The target is an Arm DNA-binding domain-containing protein from Hyphomicrobiales.

Target sequence: MARHKLADSKIKSLTKPGVYGDGDGLYLRVQPSGSRSWVFIWRRFGTRREMGFGPYGSGSGHVSLAAARIKAEEARAIVGVGGEPYPHRSDH

Starting minibinder: SLKKEIEELDKEIDEIADEIEELSEEKAKRVLEILNGVDLSDYEGNVRYELFLLLDEFVPENLSLEERIKKQKEFIEYIKKKKKEVENQ

The two are predicted to dock like this:
């Protein structure tokens, strides 16, 4: 699986609204307003699932590229064993 | 089981998305243009994300699991066919 397709310099140069992939489920969503946020996207039982990781940035309350990648690794581990990365009651 | 079967189809979708993303940017766009039926010359978005949107349209969530499996298989075969057509130029 290809990963780490984004770089901070690339992200700063993006001008069009859209969804831009870092790889293997991690995406940066750019809004028409210019807001930029991380989203993790996966499939479960034939449906598309999404989980937000927070706004892109380096300041307090923001999620850096490196931090988003760590969150994505944690989410992948949960999804990979058939779990849900959101809090919910255990079915095991 | 139906649950196991659709999980395998989800993995197959991810694998196909990877294969399309590994094509040149021009060929990946061409595959999406064929699947969408529209000109994507100004497209700057993500191949995998667009494929997932197409899958949502082709396989509605309101269908039974058995019906969704059938349609997802049909879509996978359709994608494979069009990907090969693009690869063969």
């Amino acid at each position: 699986m290809a990963r780490h397709k984004l770089a901070d310099s690339k992200i700063k140069s993006l001008t069009k609204p859209g969804v831009y992939g870092d790889g293997d489920g991690l995406y940066l969503r750019v809004q028409p307003s210019g807001s930029r946020s991380w989203v993790f996207i996966w499939r479960r039982f034939g449906t598309r699932r999404e989980m937000g990781f927070g706004p892109y940035g380096s300041g307090s309350g923001h999620v850096s590229l490196a931090a988003a990648r760590i969150k994505a690794e944690e989410a992948r581990a949960i999804v990979g064993v058939g779990g849900e990365p959101y809090p919910h009651r255990s079915d095991h | 089981s139906l649950k196991k079967e659709i999980e395998e189809l989800d993995k197959e979708i991810d694998e196909i998305a990877d294969e399309i993303e590994e094509l040149s940017e021009e060929k990946a766009k061409r595959v999406l243009e064929i699947l969408n039926g529209v000109d994507l010359s100004d497209y700057e978005g993500n191949v995998r994300y667009e494929l997932f949107l197409l899958l949502d349209e082709f396989v509605p969530e309101n269908l039974s699991l058995e019906e969704r499996i059938k349609k997802q298989k049909e879509f996978i075969e359709y994608i494979k066919k069009k990907k090969k057509e693009v690869e063969n130029q």

Every structure and every effect on binding described here comes from computation, not experiment.

## Candidate 1: I13K

What does I13K do in the binder's first helix? It is expected to give a much weaker binder. Ile13 only grazes target Arg43, but with lysine there the complex cannot be modelled reliably. A positive charge beside that arginine is a plausible cause. The starting design remains the current lead.

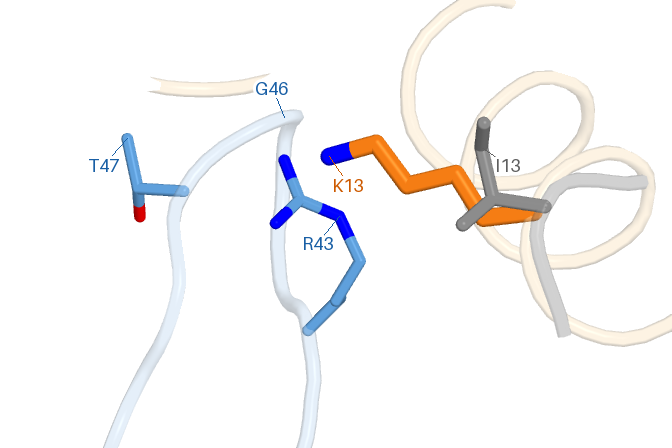
I13K on the earlier pose near target Arg43, Gly46 and Thr47, with the old side chain gray, the new one orange and target residues blue. Here and below, any dashes link polar atoms that lie close in one sampled model; the discussion ignores those that don't recur across predictions.

## Candidate 2: Y49D

How does Y49D, in helix 3, fare? The modelled interface deteriorates sharply. Tyr49 rests against Val19 and Ile41 on the target's strands, whereas the aspartate version finds no dependable placement. A short, charged side chain probably makes poor cover for these hydrophobic residues, and Tyr49 stays.

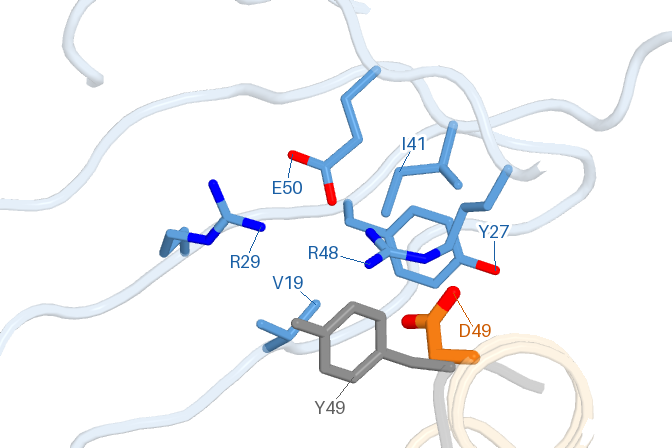
Y49D on the earlier pose, with target Val19, Tyr27, Arg29 and Ile41 among the residues drawn.

## Candidate 3: F52Y

What comes of adding a hydroxyl to helix 3 with F52Y? The modelled interface improves. Phe52 lies against target Ile41, Arg43 and Arg48; tyrosine keeps all three and also reaches Trp42. A ring with a polar tip may suit this mix of hydrophobic and charged neighbours, although no new hydrogen bond appears. This candidate becomes the current lead.

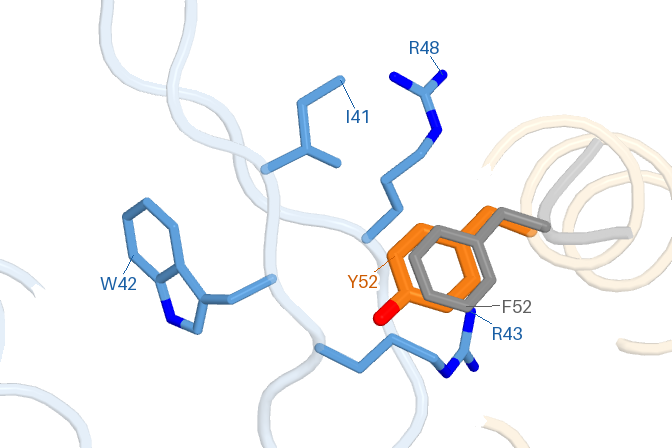
F52Y beside target Ile41, Trp42, Arg43 and Arg48.

## Candidate 4: R68T

How does helix 4 respond to R68T? The candidate is expected to be a weaker binder. Arg68 touches target Gly46 and hydrogen-bonds to its backbone, while threonine, probably too short, only brushes it. Binder Ile6 also loses Gly46, and a new salt bridge from binder Asp56 to target Arg43 does not make up the difference. Arg68 is retained.

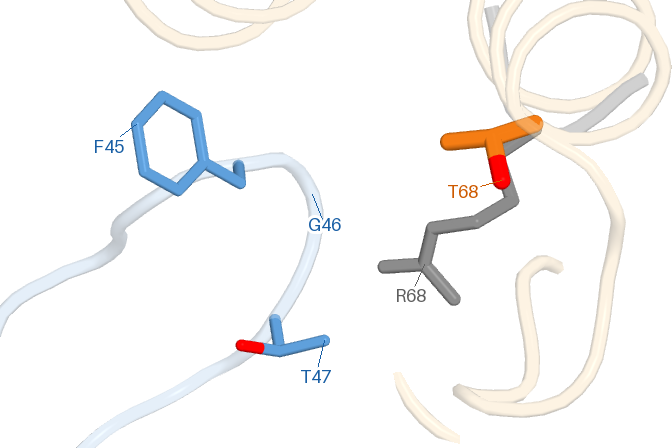
R68T next to target Phe45, Gly46 and Thr47.

## Candidate 5: L55D

What happens when L55D puts an acid in helix 3? The modelled interface deteriorates. Leu55 packs against target Arg43, and aspartate trades that for a salt bridge, while binder Glu61 loses touch with target Thr47. Pairing charges costs both partners their surrounding water, so nonpolar cover for the arginine may be worth more here. Leu55 stays.

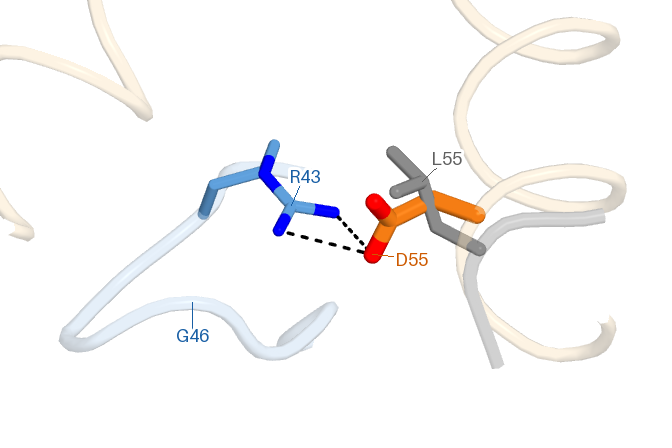
L55D with target Arg43 and Gly46.

## Candidate 6: D56Y

And D56Y, one residue further along? A weaker binder is expected. Asp56 forms a salt bridge with target Arg48, whereas tyrosine meets target Gly21 and Tyr27, with the binder docked differently. The lost charge pair may have helped set the original orientation. The current lead is unchanged.

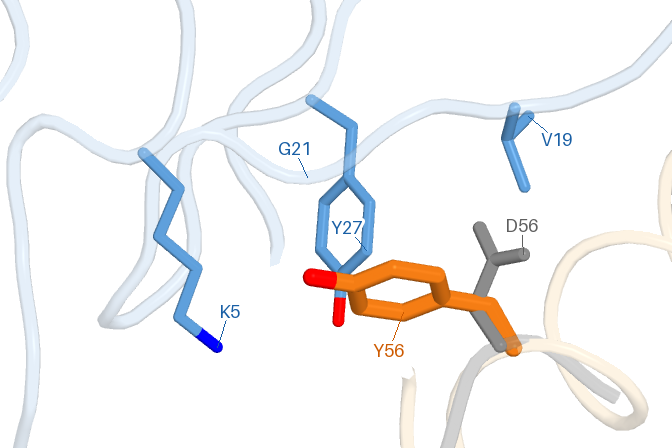
D56Y near target Lys5, Val19, Gly21 and Tyr27, with the old binder laid onto the new pose.

## Candidate 7: Y49R

What does Y49R do to helix 3? It is expected to make a far weaker binder. In the current lead, Tyr49 contacts target Val19, Tyr27 and Ile41; with arginine, no trustworthy pose emerges. Both charges have now fared badly here, which suggests the patch prefers a neutral ring. The mutation is dropped.

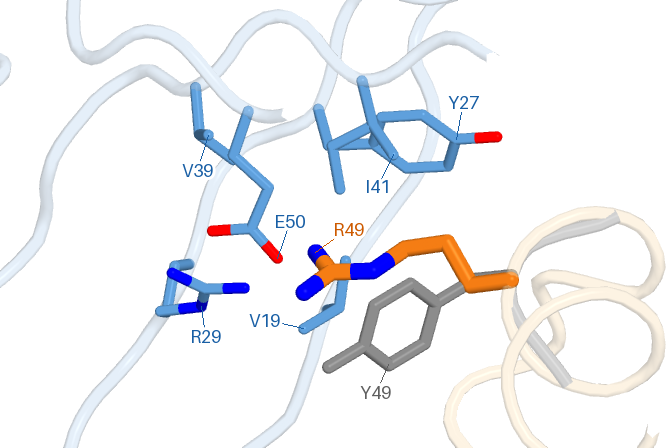
Y49R on the earlier pose, with target Val19, Tyr27, Arg29 and Ile41 among its neighbours.

## Candidate 8: Y43L

What is the effect of Y43L, in the loop before helix 3? The modelled interface improves, although neither side chain makes lasting contact with the target. Nearby, binder Asn46 gives up packing against target Tyr27 and gains hydrogen bonds to the backbone of Val19 and Gly21. The effect may be indirect, through the way the loop settles. Leu43 joins Tyr52 in the current lead.

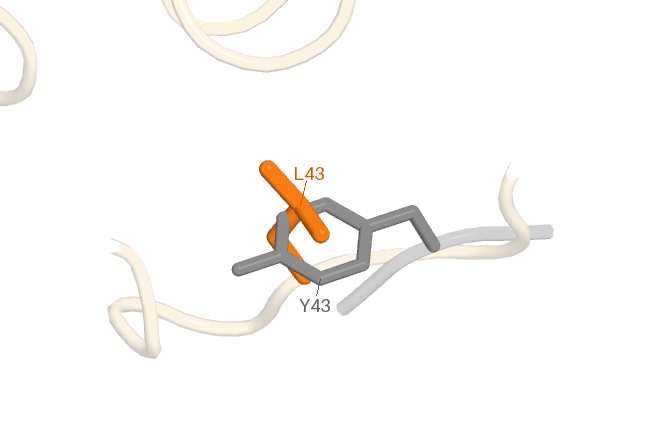
Y43L, with the old binder laid onto the new pose and no target residue close enough to draw.

## Candidate 9: N46D

How does N46D play out in the same loop? Predicted binding is essentially unchanged. In place of asparagine's bonds to the target backbone, aspartate forms a salt bridge with target Lys5, touches Gly21 and Tyr27, and hydrogen-bonds to Tyr27. Two other salt bridges disappear: binder Glu44 with target Lys10, and binder Arg48 with target Asp24. Gains and losses seem to cancel, and Asn46 stays.

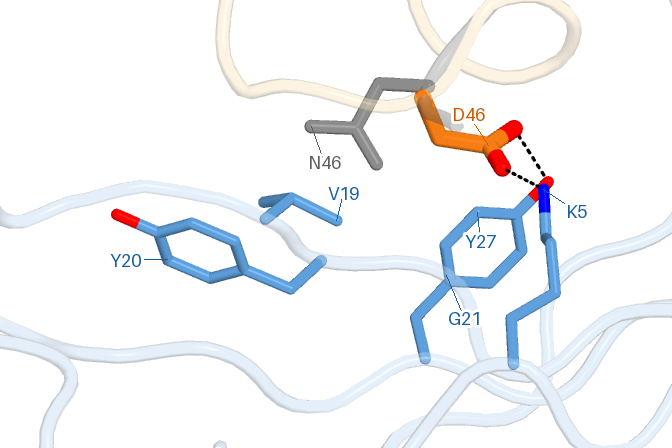
N46D among target Lys5, Val19, Tyr20, Gly21 and Tyr27.

## Candidate 10: R48K

What follows from R48K in the binder's third helix? The result is expected to be a weaker binder. Binder Arg48 pairs with target Asp24, but lysine only skims target Met1 and Tyr27. The charge is the same, so arginine's reach and broad, flat tip may be what counts. The current lead keeps its arginine.

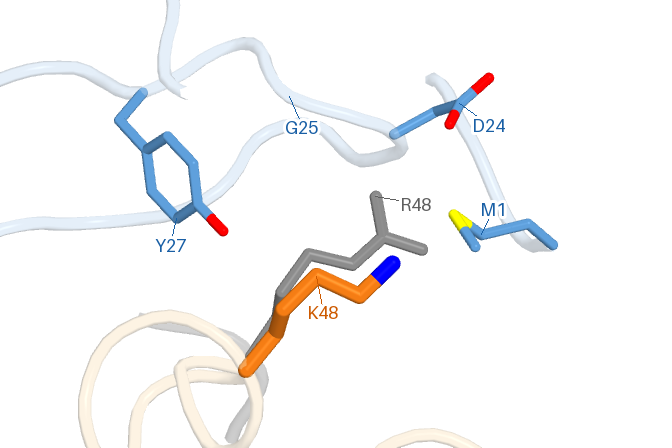
R48K near target Met1, Asp24, Gly25 and Tyr27.

## Candidate 11: R48Y + Y52Q

How does helix 3 take R48Y + Y52Q? The modelled interface deteriorates severely, and no reliable pose remains. The pair removes both the charge that meets target Asp24 and the ring that lies against target Ile41, Trp42, Arg43 and Arg48. Either loss could matter, and their effects cannot be separated. Neither mutation is kept.

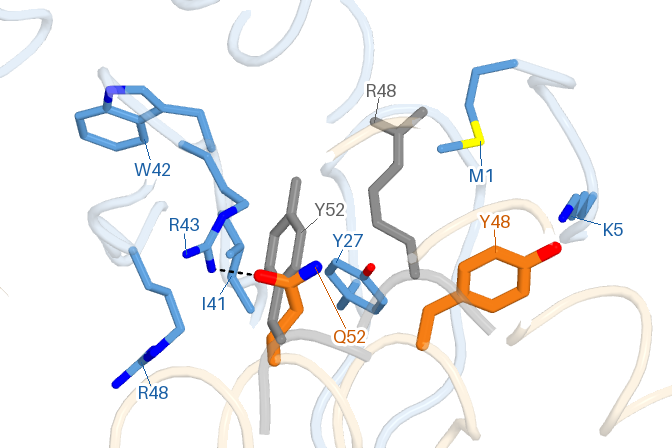
R48Y + Y52Q, with target Tyr27, Ile41, Trp42, Arg43 and Arg48 among the residues shown.

## Candidate 12: Y49L

What about an uncharged replacement, Y49L? This candidate is expected to be a much weaker binder. Leucine still touches target Val19, Tyr27 and Ile41, and its backbone even hydrogen-bonds to Tyr27, so the contacts do not explain the drop. Taken with the aspartate and arginine results, it suggests a need for tyrosine's size, flatness or hydroxyl. Tyr49 remains.

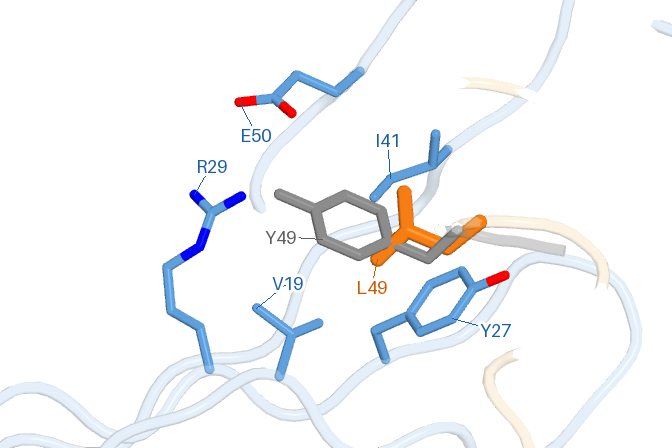
Y49L beside target Val19, Tyr27, Arg29, Ile41 and Glu50.

## Candidate 13: D10W

What does D10W bring about in helix 1? The modelled interface deteriorates greatly. Asp10 packs and forms a salt bridge with target Arg43, and hydrogen-bonds to the backbone of Phe45 and Gly46. With tryptophan, the binder's placement becomes uncertain. A bulky, neutral ring presumably cannot replace a compact carboxylate serving several polar partners, and Asp10 stays.

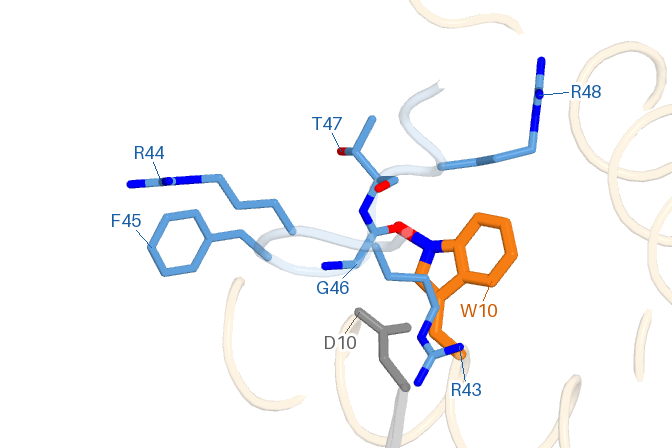
D10W alongside the target stretch from Arg43 to Arg48.

## Candidate 14: R68I

How does R68I compare with the current lead? It is expected to be a weaker binder. Here Arg68 hydrogen-bonds to the backbone of target Phe45 and Gly46, which isoleucine scarcely touches. Binder Ile6 also loses target Gly46, and binder Glu61 loses target Thr47. As with threonine, the likely shortfall is a donor long enough to reach the loop. The mutation is set aside.

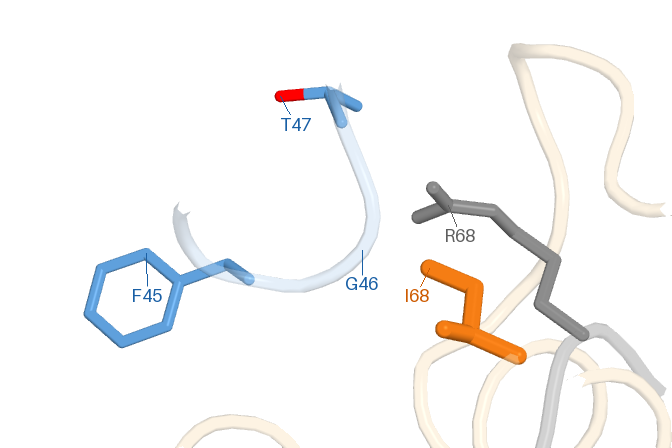
R68I near target Phe45, Gly46 and Thr47.

## Candidate 15: D18E + N46S

What results from D18E + N46S, in helix 1 and the loop before helix 3? The candidate is expected to be a stronger binder. Glu18 touches target Met1, as aspartate does. Ser46 replaces asparagine's bonds to target Val19 and Gly21 with a backbone-to-backbone bond to Val19 and packing against Tyr27.

Elsewhere, binder Ile13 settles against target Arg43, while binder Asp42, through its backbone, and Glu44 engage target Lys16. Binder Tyr49 loses target Tyr27, and the salt bridges to target Lys10 and Asp24 vanish. The smaller serine may let the loop seat better, but neither mutation can be credited alone. Both enter the current lead.

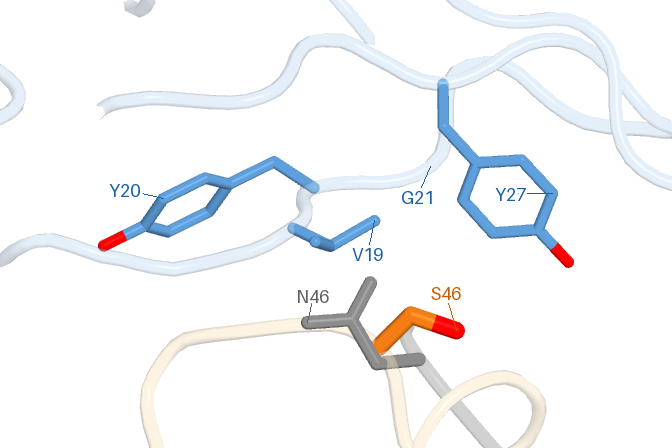
N46S beside target Val19, Tyr20, Gly21 and Tyr27.

## Candidate 16: S46G + Y49R

What happens with S46G + Y49R, in that loop and helix 3? The modelled interface deteriorates steeply, leaving no credible pose. In the current lead, Ser46 meets target Val19 and Tyr27, while Tyr49 covers target Val19 and Ile41 and hydrogen-bonds to Arg29. Y49R alone does similar damage in an earlier design, so it could suffice here, and glycine's part is unknown. Neither is adopted.

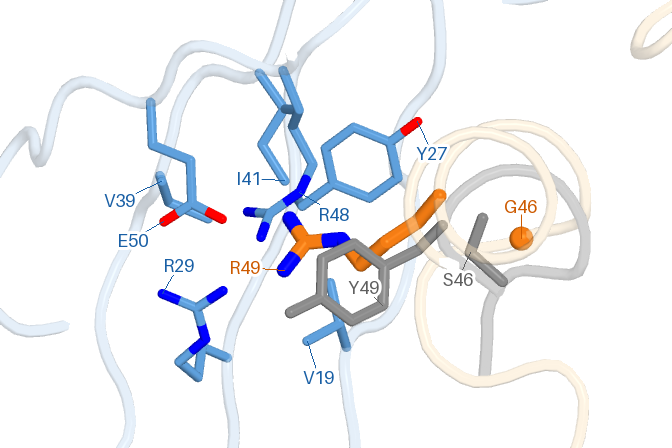
S46G + Y49R on the earlier pose, with target Val19, Tyr27, Arg29 and Ile41 among the residues drawn.

## What the target wants

The best design is candidate 15, carrying D18E + Y43L + N46S + F52Y. Its interface is modelled with confidence, and it is expected to be a much stronger binder than the starting design.

Final minibinder: SLKKEIEELDKEIDEIAEEIEELSEEKAKRVLEILNGVDLSDLEGSVRYELYLLLDEFVPENLSLEERIKKQKEFIEYIKKKKKEVENQ

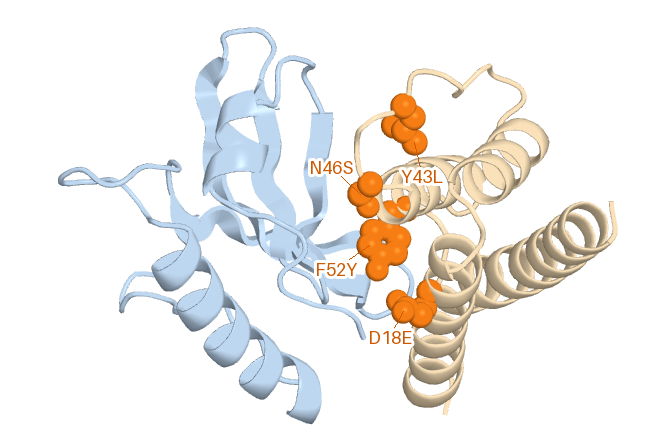
The final complex, with the target pale blue, the binder pale orange and the side chains that differ from the start as orange spheres.

On the target's strands, the predictions favor two binder tyrosines: Tyr49 over Val19 and Ile41, within reach of Arg29, and Tyr52 against Ile41, Arg43 and Arg48. Around the target's two arginines, 43 and 48, they favor the acids Asp10 and Asp56 together with nonpolar Ile13 and Leu55.

The target's Phe45–Gly46 loop appears to want hydrogen bonds to its backbone, supplied by compact Asp10 and long Arg68. Binder Lys3, Ile6 and Glu7 also rest on Phe45, though they are untested. In the binder's own loop, the predictions favor leucine at 43 and a small polar residue at 46, with serine supported only in company with Glu18. Arginine is preferred to lysine at binder position 48, although its salt bridge is absent from the final model.

The predictions argue against a charge or a leucine at binder position 49, lysine at 13, bulky rings at 10 or 56, aspartate at 55 and short side chains at 68. A new salt bridge is not enough to recommend a mutation, since what it displaces may matter more.